Designing a minibinder against a Litoribrevibacter Aha1-like domain

The binder covers a stretch of beta sheet and its adjoining loops on the Activator of Hsp90 ATPase homologue 1/2-like C-terminal domain-containing protein from Litoribrevibacter. Nonpolar side chains lie among charged and polar ones on this surface.

Target sequence: MFSLNLERKLATNPALAFDAFTEPDLVIHWFAPGDMMVSDAILDFRRDGRFCVVRQEPTGDLCIVRGQYLEIVENEALRFSWQLGQGDRTSEVAISFSQVEQDKTLISLAHQGFVEQEHKDIHLQGWTGCLDKLQGLFEMKGRC

Starting binder, 63 residues: SPEEEIREFAQELLDRARRIPNITQAEKVDFIDEFLDWLESKGFSGLTAPFVKEFFKEIGAIR

Backbone model:
């Protein structure tokens, strides 16, 4: 089984960083890498609640993520399952949020449970693109 | 036609959803799962993206 880990400092507080993962109006701005865009998100944000995010490539093709919230610690930690399409294999994402400076939050993302290294590598590239967008959202807001 | 069949099933699901008072996010996800699973079971490919996007928009708007 393969896993990936990423860290990012966001120019915001832990509460808003946490909201960026759990509020549909925020998720829609960053939860797709590169020139892929989030078309819609419906989130049943509670323990054992399920979510669905529709992402669309410039070609029009859809990339749909479904998952279930496994653990929620308000403003501190989020853990959820991750499934692309109809498969027998699910993976798991764990995210922690910690204030590291007065106006910055460190997020640590761990995504585990990949059967193949190629799937892990593709997700690493995807998360990198997503987190770059997320970081950019707060960089523009904090530029003044 | 496949398009008409998709449209009819989507409308059936939306009609059922609109009859639920104070529909929850959990119930909306249930309808989304049902629609997506049905699409997969039918094997419709290459034509479903507009229908999926419209269904998400409509189900999300139900109060």
């Amino acid at each position: 089984m393969f896993s990936l880990n990423l860290e990012r400092k966001l120019a915001t507080n832990p509460a808003l960083a946490f909201d960026a993962f759990t509020e549909p109006d925020l998720v829609i701005h960053w939860f797709a890498p590169g020139d892929m865009m989030v078309s819609d998100a419906i989130l049943d944000f509670r323990r054992d609640g399920r979510f669905c995010v529709v992402r669309q490539e410039p070609t029009g093709d859809l990339c749909i993520v479904r998952g279930q919230y496994l653990e929620i610690v308000e403003n501190e930690a989020l853990r959820f399952s991750w499934q692309l399409g109809q498969g027998d294999r699910t993976s798991e994402v764990a995210i922690s949020f910690s204030q590291v400076e007065q106006d910055k939050t460190l997020i640590s993302l761990a995504h585990q449970g990949f059967v193949e290294q190629e799937h892990k590598d593709i997700h690493l590239q995807g998360w990198t693109g997503c987190l770059d967008k997320l970081q950019g959202l707060f960089e523009m807001k904090g530029r003044c | 036609s496949p398009e008409e069949e998709i449209r009819e099933f989507a409308q059936e699901l939306l009609d059922r959803a609109r009859r639920i008072p104070n529909i929850t996010q959990a119930e909306k996800v249930d309808f989304i799962d049902e629609f997506l699973d049905w699409l997969e079971s039918k094997g419709f490919s290459g034509l479903t993206a507009p229908f999926v996007k419209e269904f998400f928009k409509e189900i999300g708007a139900i109060r």

The target's I42, C52, V54, L62 and I64 form the nonpolar part, with D40, D44, R50, Q56, R66 and Q86 around them. The binder meets them with its second and third helices. All structures and binding outcomes here come from computed models of the complex, and none is measured. Each design is compared with the template, the best binder up to that point, and every substitution is in the binder.

1. D30->E and F56->L are made together. D30 forms a salt bridge with target R50, while F56, on helix 3, rests against target D40, I42, C52 and V54. The result is a predicted loss, and the template stands. E30 holds no lasting contact, and L56 keeps only target V54. Either the broken bridge or the reduced coverage could be responsible.

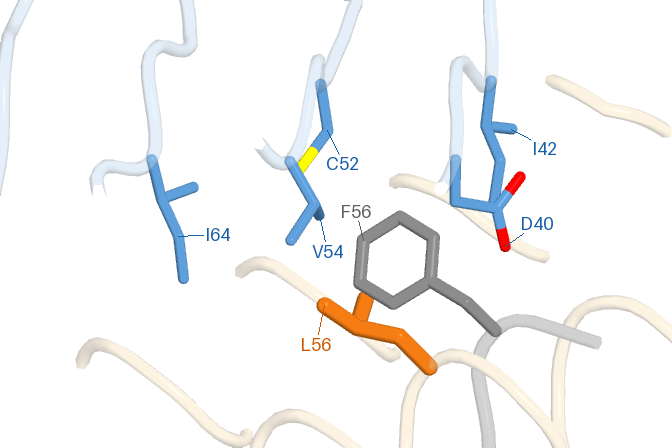
F56->L beside target D40, I42, C52, V54 and I64, with the old side chain in gray, the new one in orange and target residues in blue. Throughout, dashed lines are the polar contacts of just the one model drawn; the text counts only contacts that most of the models share.

2. I32->E replaces a helix 2 side chain that lies against target I42 and C52. This design is expected to be a weaker binder and is set aside. The binder adopts a different pose, in which E32 pairs with target R50. A carboxylate probably suits the nonpolar patch poorly, and the new salt bridge does not appear to compensate.

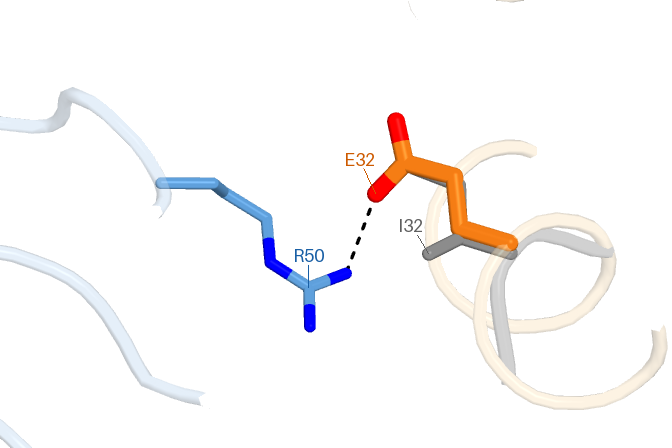
I32->E with target R50, the old binder superimposed on the new pose.

3. L36->N alters the helix 2 residue that touches target I64 and R66. A large predicted loss follows, and the substitution is dropped. The complex cannot be modeled with confidence, so new contacts are unknown. Plausibly, a short polar amide cannot replace leucine's cover over the isoleucine and the arginine's hydrocarbon stem.

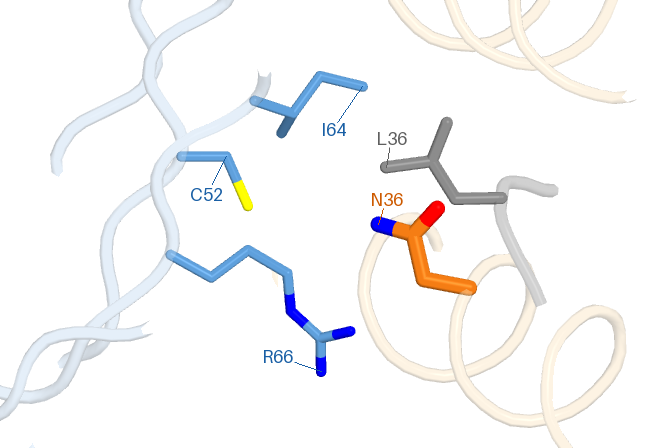
L36->N near target C52, I64 and R66.

4. F56->W enlarges the ring that contacts target D40, I42, C52 and V54. The design is expected to be a much weaker binder and is discarded. No reliable binding arrangement emerges. The indole may be too bulky for the space between helix and sheet.

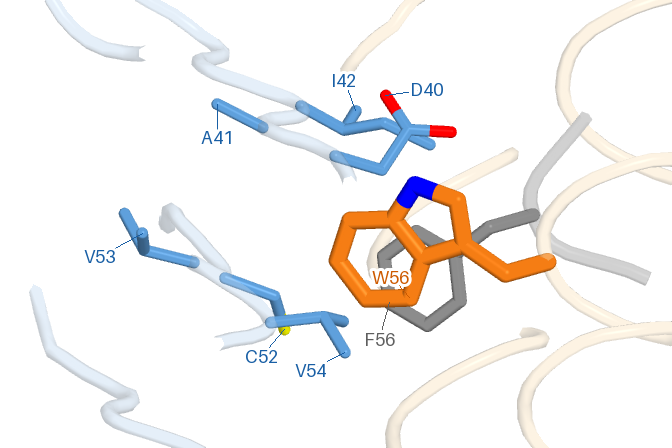
F56->W among target D40, A41, I42, C52 and V54.

5. A49->L lengthens a small helix 3 side chain that touches target L62. The predicted loss is large, so alanine stays. The binder's placement becomes uncertain. The helix may approach the target too closely here to admit a leucine, however well its chemistry matches.

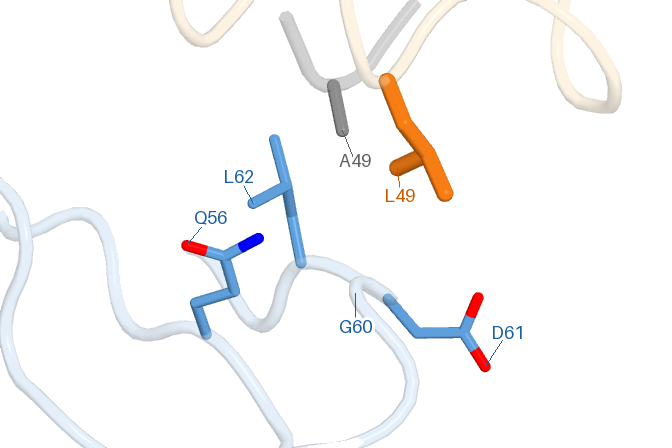
A49->L near target Q56, G60, D61 and L62.

6. I32->W puts a large aromatic where isoleucine meets target I42 and C52. It brings a predicted loss and is not kept. W32 touches target C52 and V54 but leaves I42, and binder D37 loses its hydrogen bond to target Q86. Taken with the glutamate result, this suggests that the site needs both nonpolar character and a compact shape.

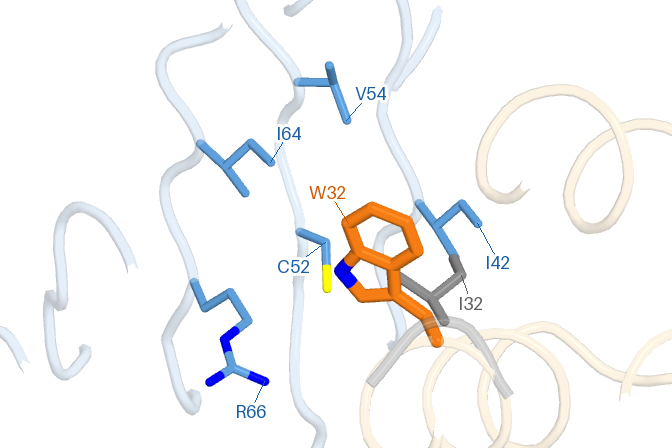
I32->W with target I42, C52, V54, I64 and R66.

7. K57->R exchanges positive side chains at a helix 3 position that only grazes target D40. Predicted binding is essentially unchanged, and lysine remains. R57 makes no persistent contact, so the position probably lies too far out to profit from the nearby negative charge.

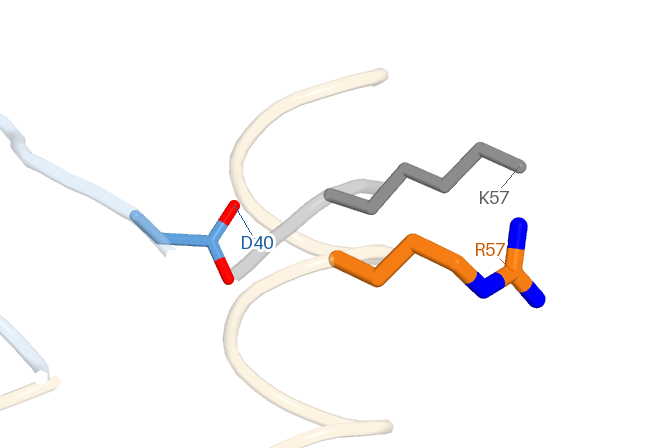
K57->R near target D40.

8. F56->H places a smaller, polar ring against target D40, I42, C52 and V54. A weaker binder is expected, and the template is retained. H56 hydrogen-bonds to target D40 and the backbone of target C52, and touches target A41, I42 and V54. Binder K28 also reaches target I42. These contacts alone do not explain the predicted loss, though burying polar atoms may cost more than the hydrogen bonds return.

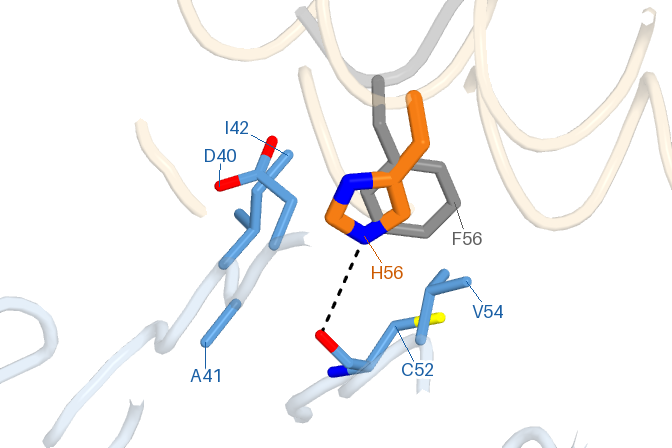
H56 from the F56->H substitution, among target D40, A41, I42, C52 and V54.

9. G60->I adds a side chain late in helix 3, where the binder's glycine just brushes target I42. This gives a large predicted gain and becomes the template. I60 itself makes only slight contact with target D40 and A41. Binder Q25 and K28 now lie against target I42, while binder D37 loses its hydrogen bond to target Q86. So little direct contact hardly accounts for the result. Replacing a flexible glycine may steady the helix and help seat the binder around target I42.

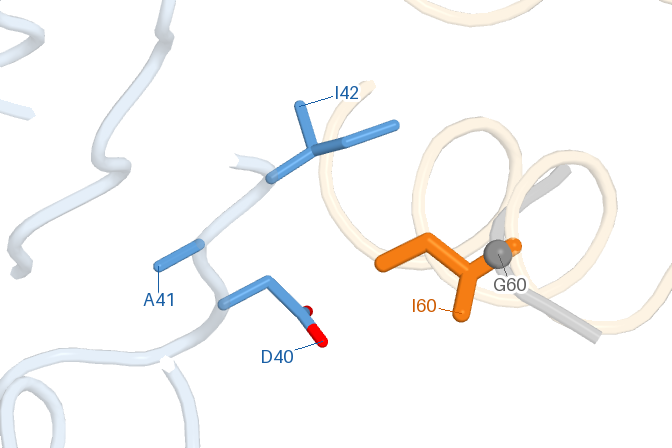
G60->I beside target D40, A41 and I42.

10. L36->M and F56->R are combined. L36 covers target I64 and R66, and in this template F56 touches target D40, A41, I42, C52 and V54. The pair produces a large predicted loss, and neither is carried forward. There is no dependable model of the complex. Placing arginine's charge over mostly nonpolar residues is a plausible cause, but its effect cannot be separated from the methionine's.

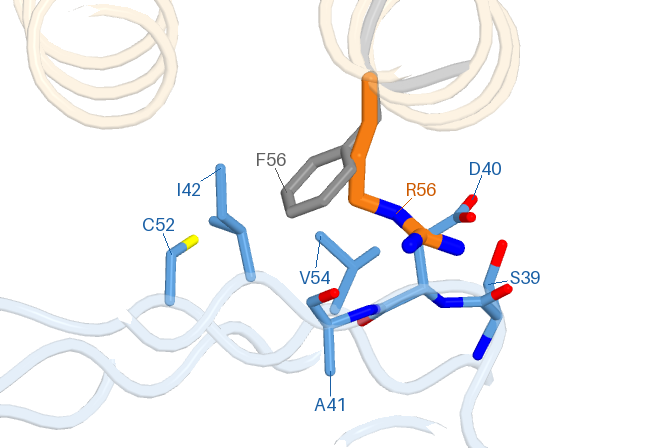
F56->R near target D40, I42, C52 and V54, with the variant overlaid on the earlier design's pose.

11. V29->L and K53->L change one residue on each contacting helix. V29 touches target I42 and R50, and K53 hydrogen-bonds to target Q56. The design is expected to be a stronger binder, and both substitutions enter the template. L29 keeps valine's partners and adds target F51, while L53 trades the hydrogen bond for contact with target L62. Binder I60 also settles against target I42. Wider nonpolar coverage is the likely benefit, though neither leucine can be credited alone.

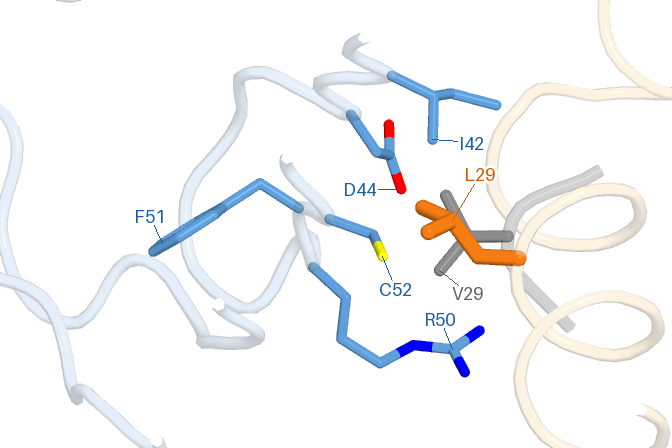
V29->L with target I42, D44, R50, F51 and C52.

12. F56->M puts a flexible chain in place of the ring lying on target D40, I42, C52 and V54. A predicted gain makes this the new template. M56 touches only target D40 and V54, while binder I32 picks up contact with target C52. Methionine may supply nonpolar surface while leaving its neighbors room to settle. The earlier substitutions at this position were made without L29 and L53, so the benefit may depend on that setting.

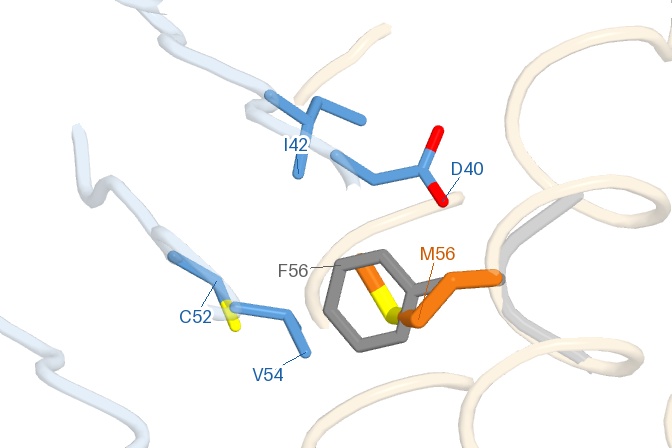
F56->M beside target D40, I42, C52 and V54.

13. Q25->N and D33->S shorten two helix 2 side chains. Q25 contacts target I42 and D44, and D33 forms salt bridges with target R50 and R66. There is no clear predicted change, so the template holds. N25 keeps both contacts and hydrogen-bonds to the backbone of target L43. S33 scarcely reaches the arginines, and binder I32 loses target C52. The D33 bridges may be dispensable, or the new hydrogen bond may offset their removal.

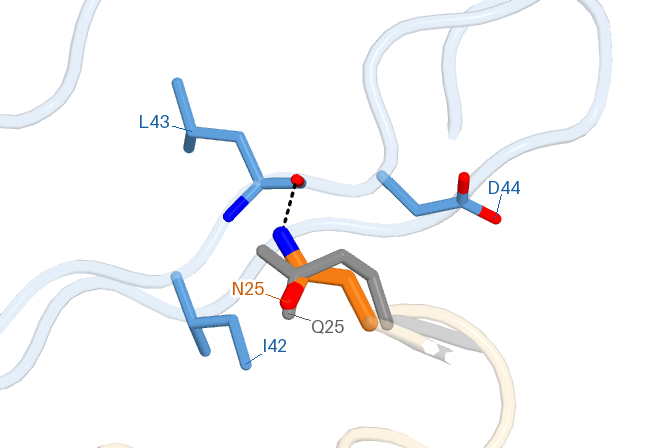
Q25->N with target I42, L43 and D44.

14. K57->T removes the charge from a residue in glancing contact with target D40. Predicted binding stays level, and the substitution is not adopted. T57 is just as marginal a contact. As with arginine, the position seems to contribute little.

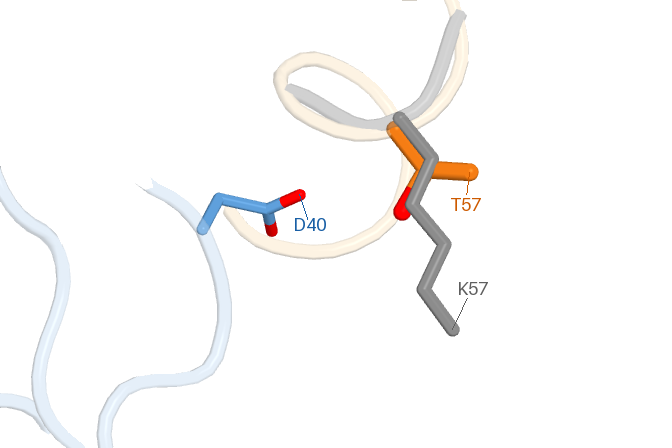
K57->T near target D40.

15. D30->Y replaces the aspartate that pairs with target R50. The design is expected to bind about as well as the template, which is kept. Y30 finds no stable partner, and the backbone of binder A26 loses its hydrogen bond to target R50, while binder L29 gains target C52. The salt bridge thus appears optional here. That hints that F56->L caused the predicted loss in design 1, although the templates differ.

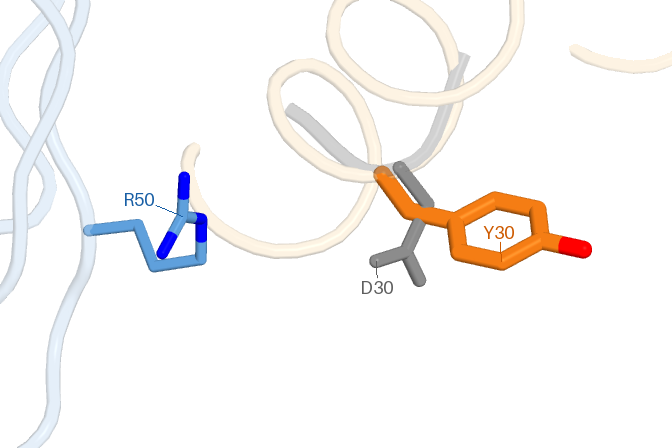
D30->Y near target R50.

16. L53->M varies the side chain that meets target L62. The prediction shows neither gain nor loss, and leucine stays. M53 retains target L62 and adds target Q56. Either nonpolar chain seems able to cover this spot, with no evident reward for the extra reach.

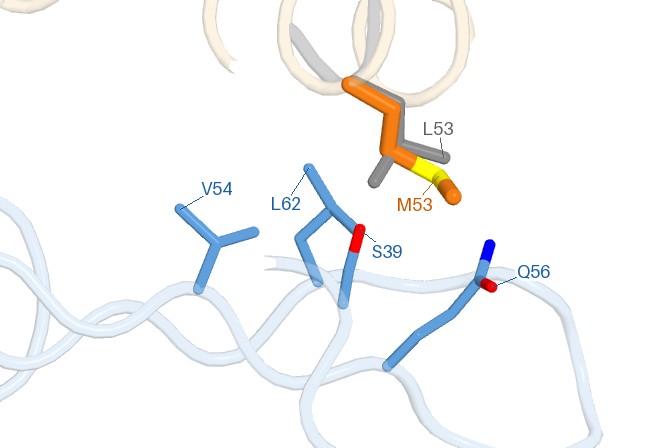
L53->M with target S39, V54, Q56 and L62.

17. L29->Y introduces an aromatic where leucine touches target I42, R50 and F51. A much weaker binder is expected, and the template is unchanged. Y29 contacts target R50, F51, C52 and R66 and hydrogen-bonds to the backbone of target F51. However, it leaves target I42, and binder I32 loses target C52. The ring probably disrupts the close aliphatic packing, at a cost that its new contacts cannot repay.

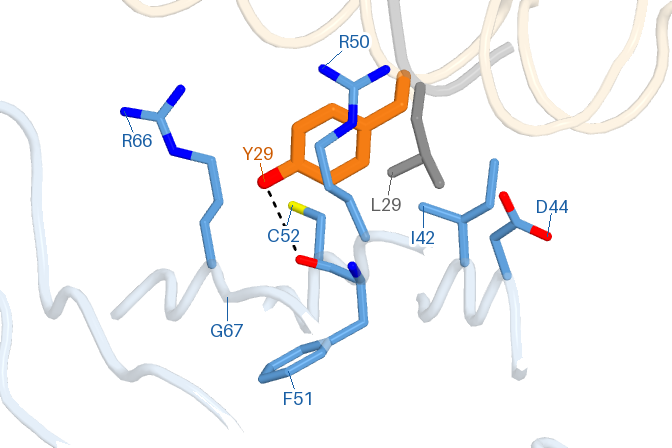
L29->Y among target I42, R50, F51, C52 and R66.

The best design is design 12, which carries V29->L, K53->L, F56->M and G60->I. It is expected to be a much stronger binder than the starting sequence, and its interface is modeled with confidence.

Final binder: SPEEEIREFAQELLDRARRIPNITQAEKLDFIDEFLDWLESKGFSGLTAPFVLEFMKEIIAIR

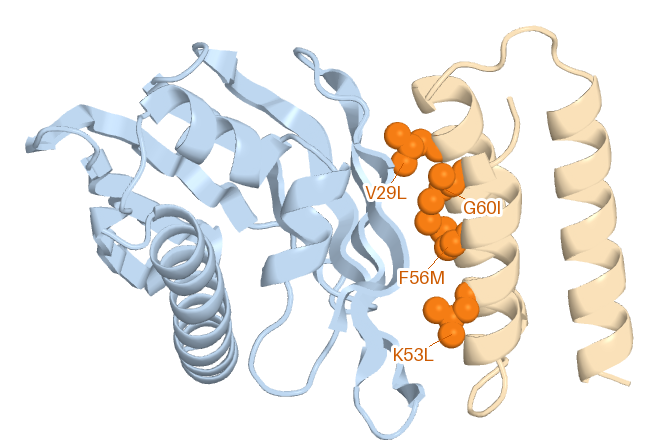
The final complex, with the target in pale blue, the binder in pale orange and the side chains that differ from the start as orange spheres.

The predictions favor closely fitted nonpolar side chains over this sheet. On binder helix 2, that means L29 and I32 around target I42 and C52, and L36 over target I64 and R66. On helix 3, they favor a small residue at 49 and leucine or methionine at 53, both facing target L62. Methionine suits 56, against target D40 and V54, and isoleucine is strongly preferred to glycine at 60, beside target D40 and I42.

The binder's polar rim looks more forgiving. Position 57 tolerates arginine or threonine, and the salt bridges of D30 and D33 can each be given up with little predicted effect, the latter tested only alongside Q25->N. The predictions argue against large aromatics at 29 and 32, tryptophan at 56, leucine at 49, and polar or charged residues at 32, 36 and 56. On this target, an added hydrogen bond or salt bridge is not expected to make up for disturbed nonpolar packing.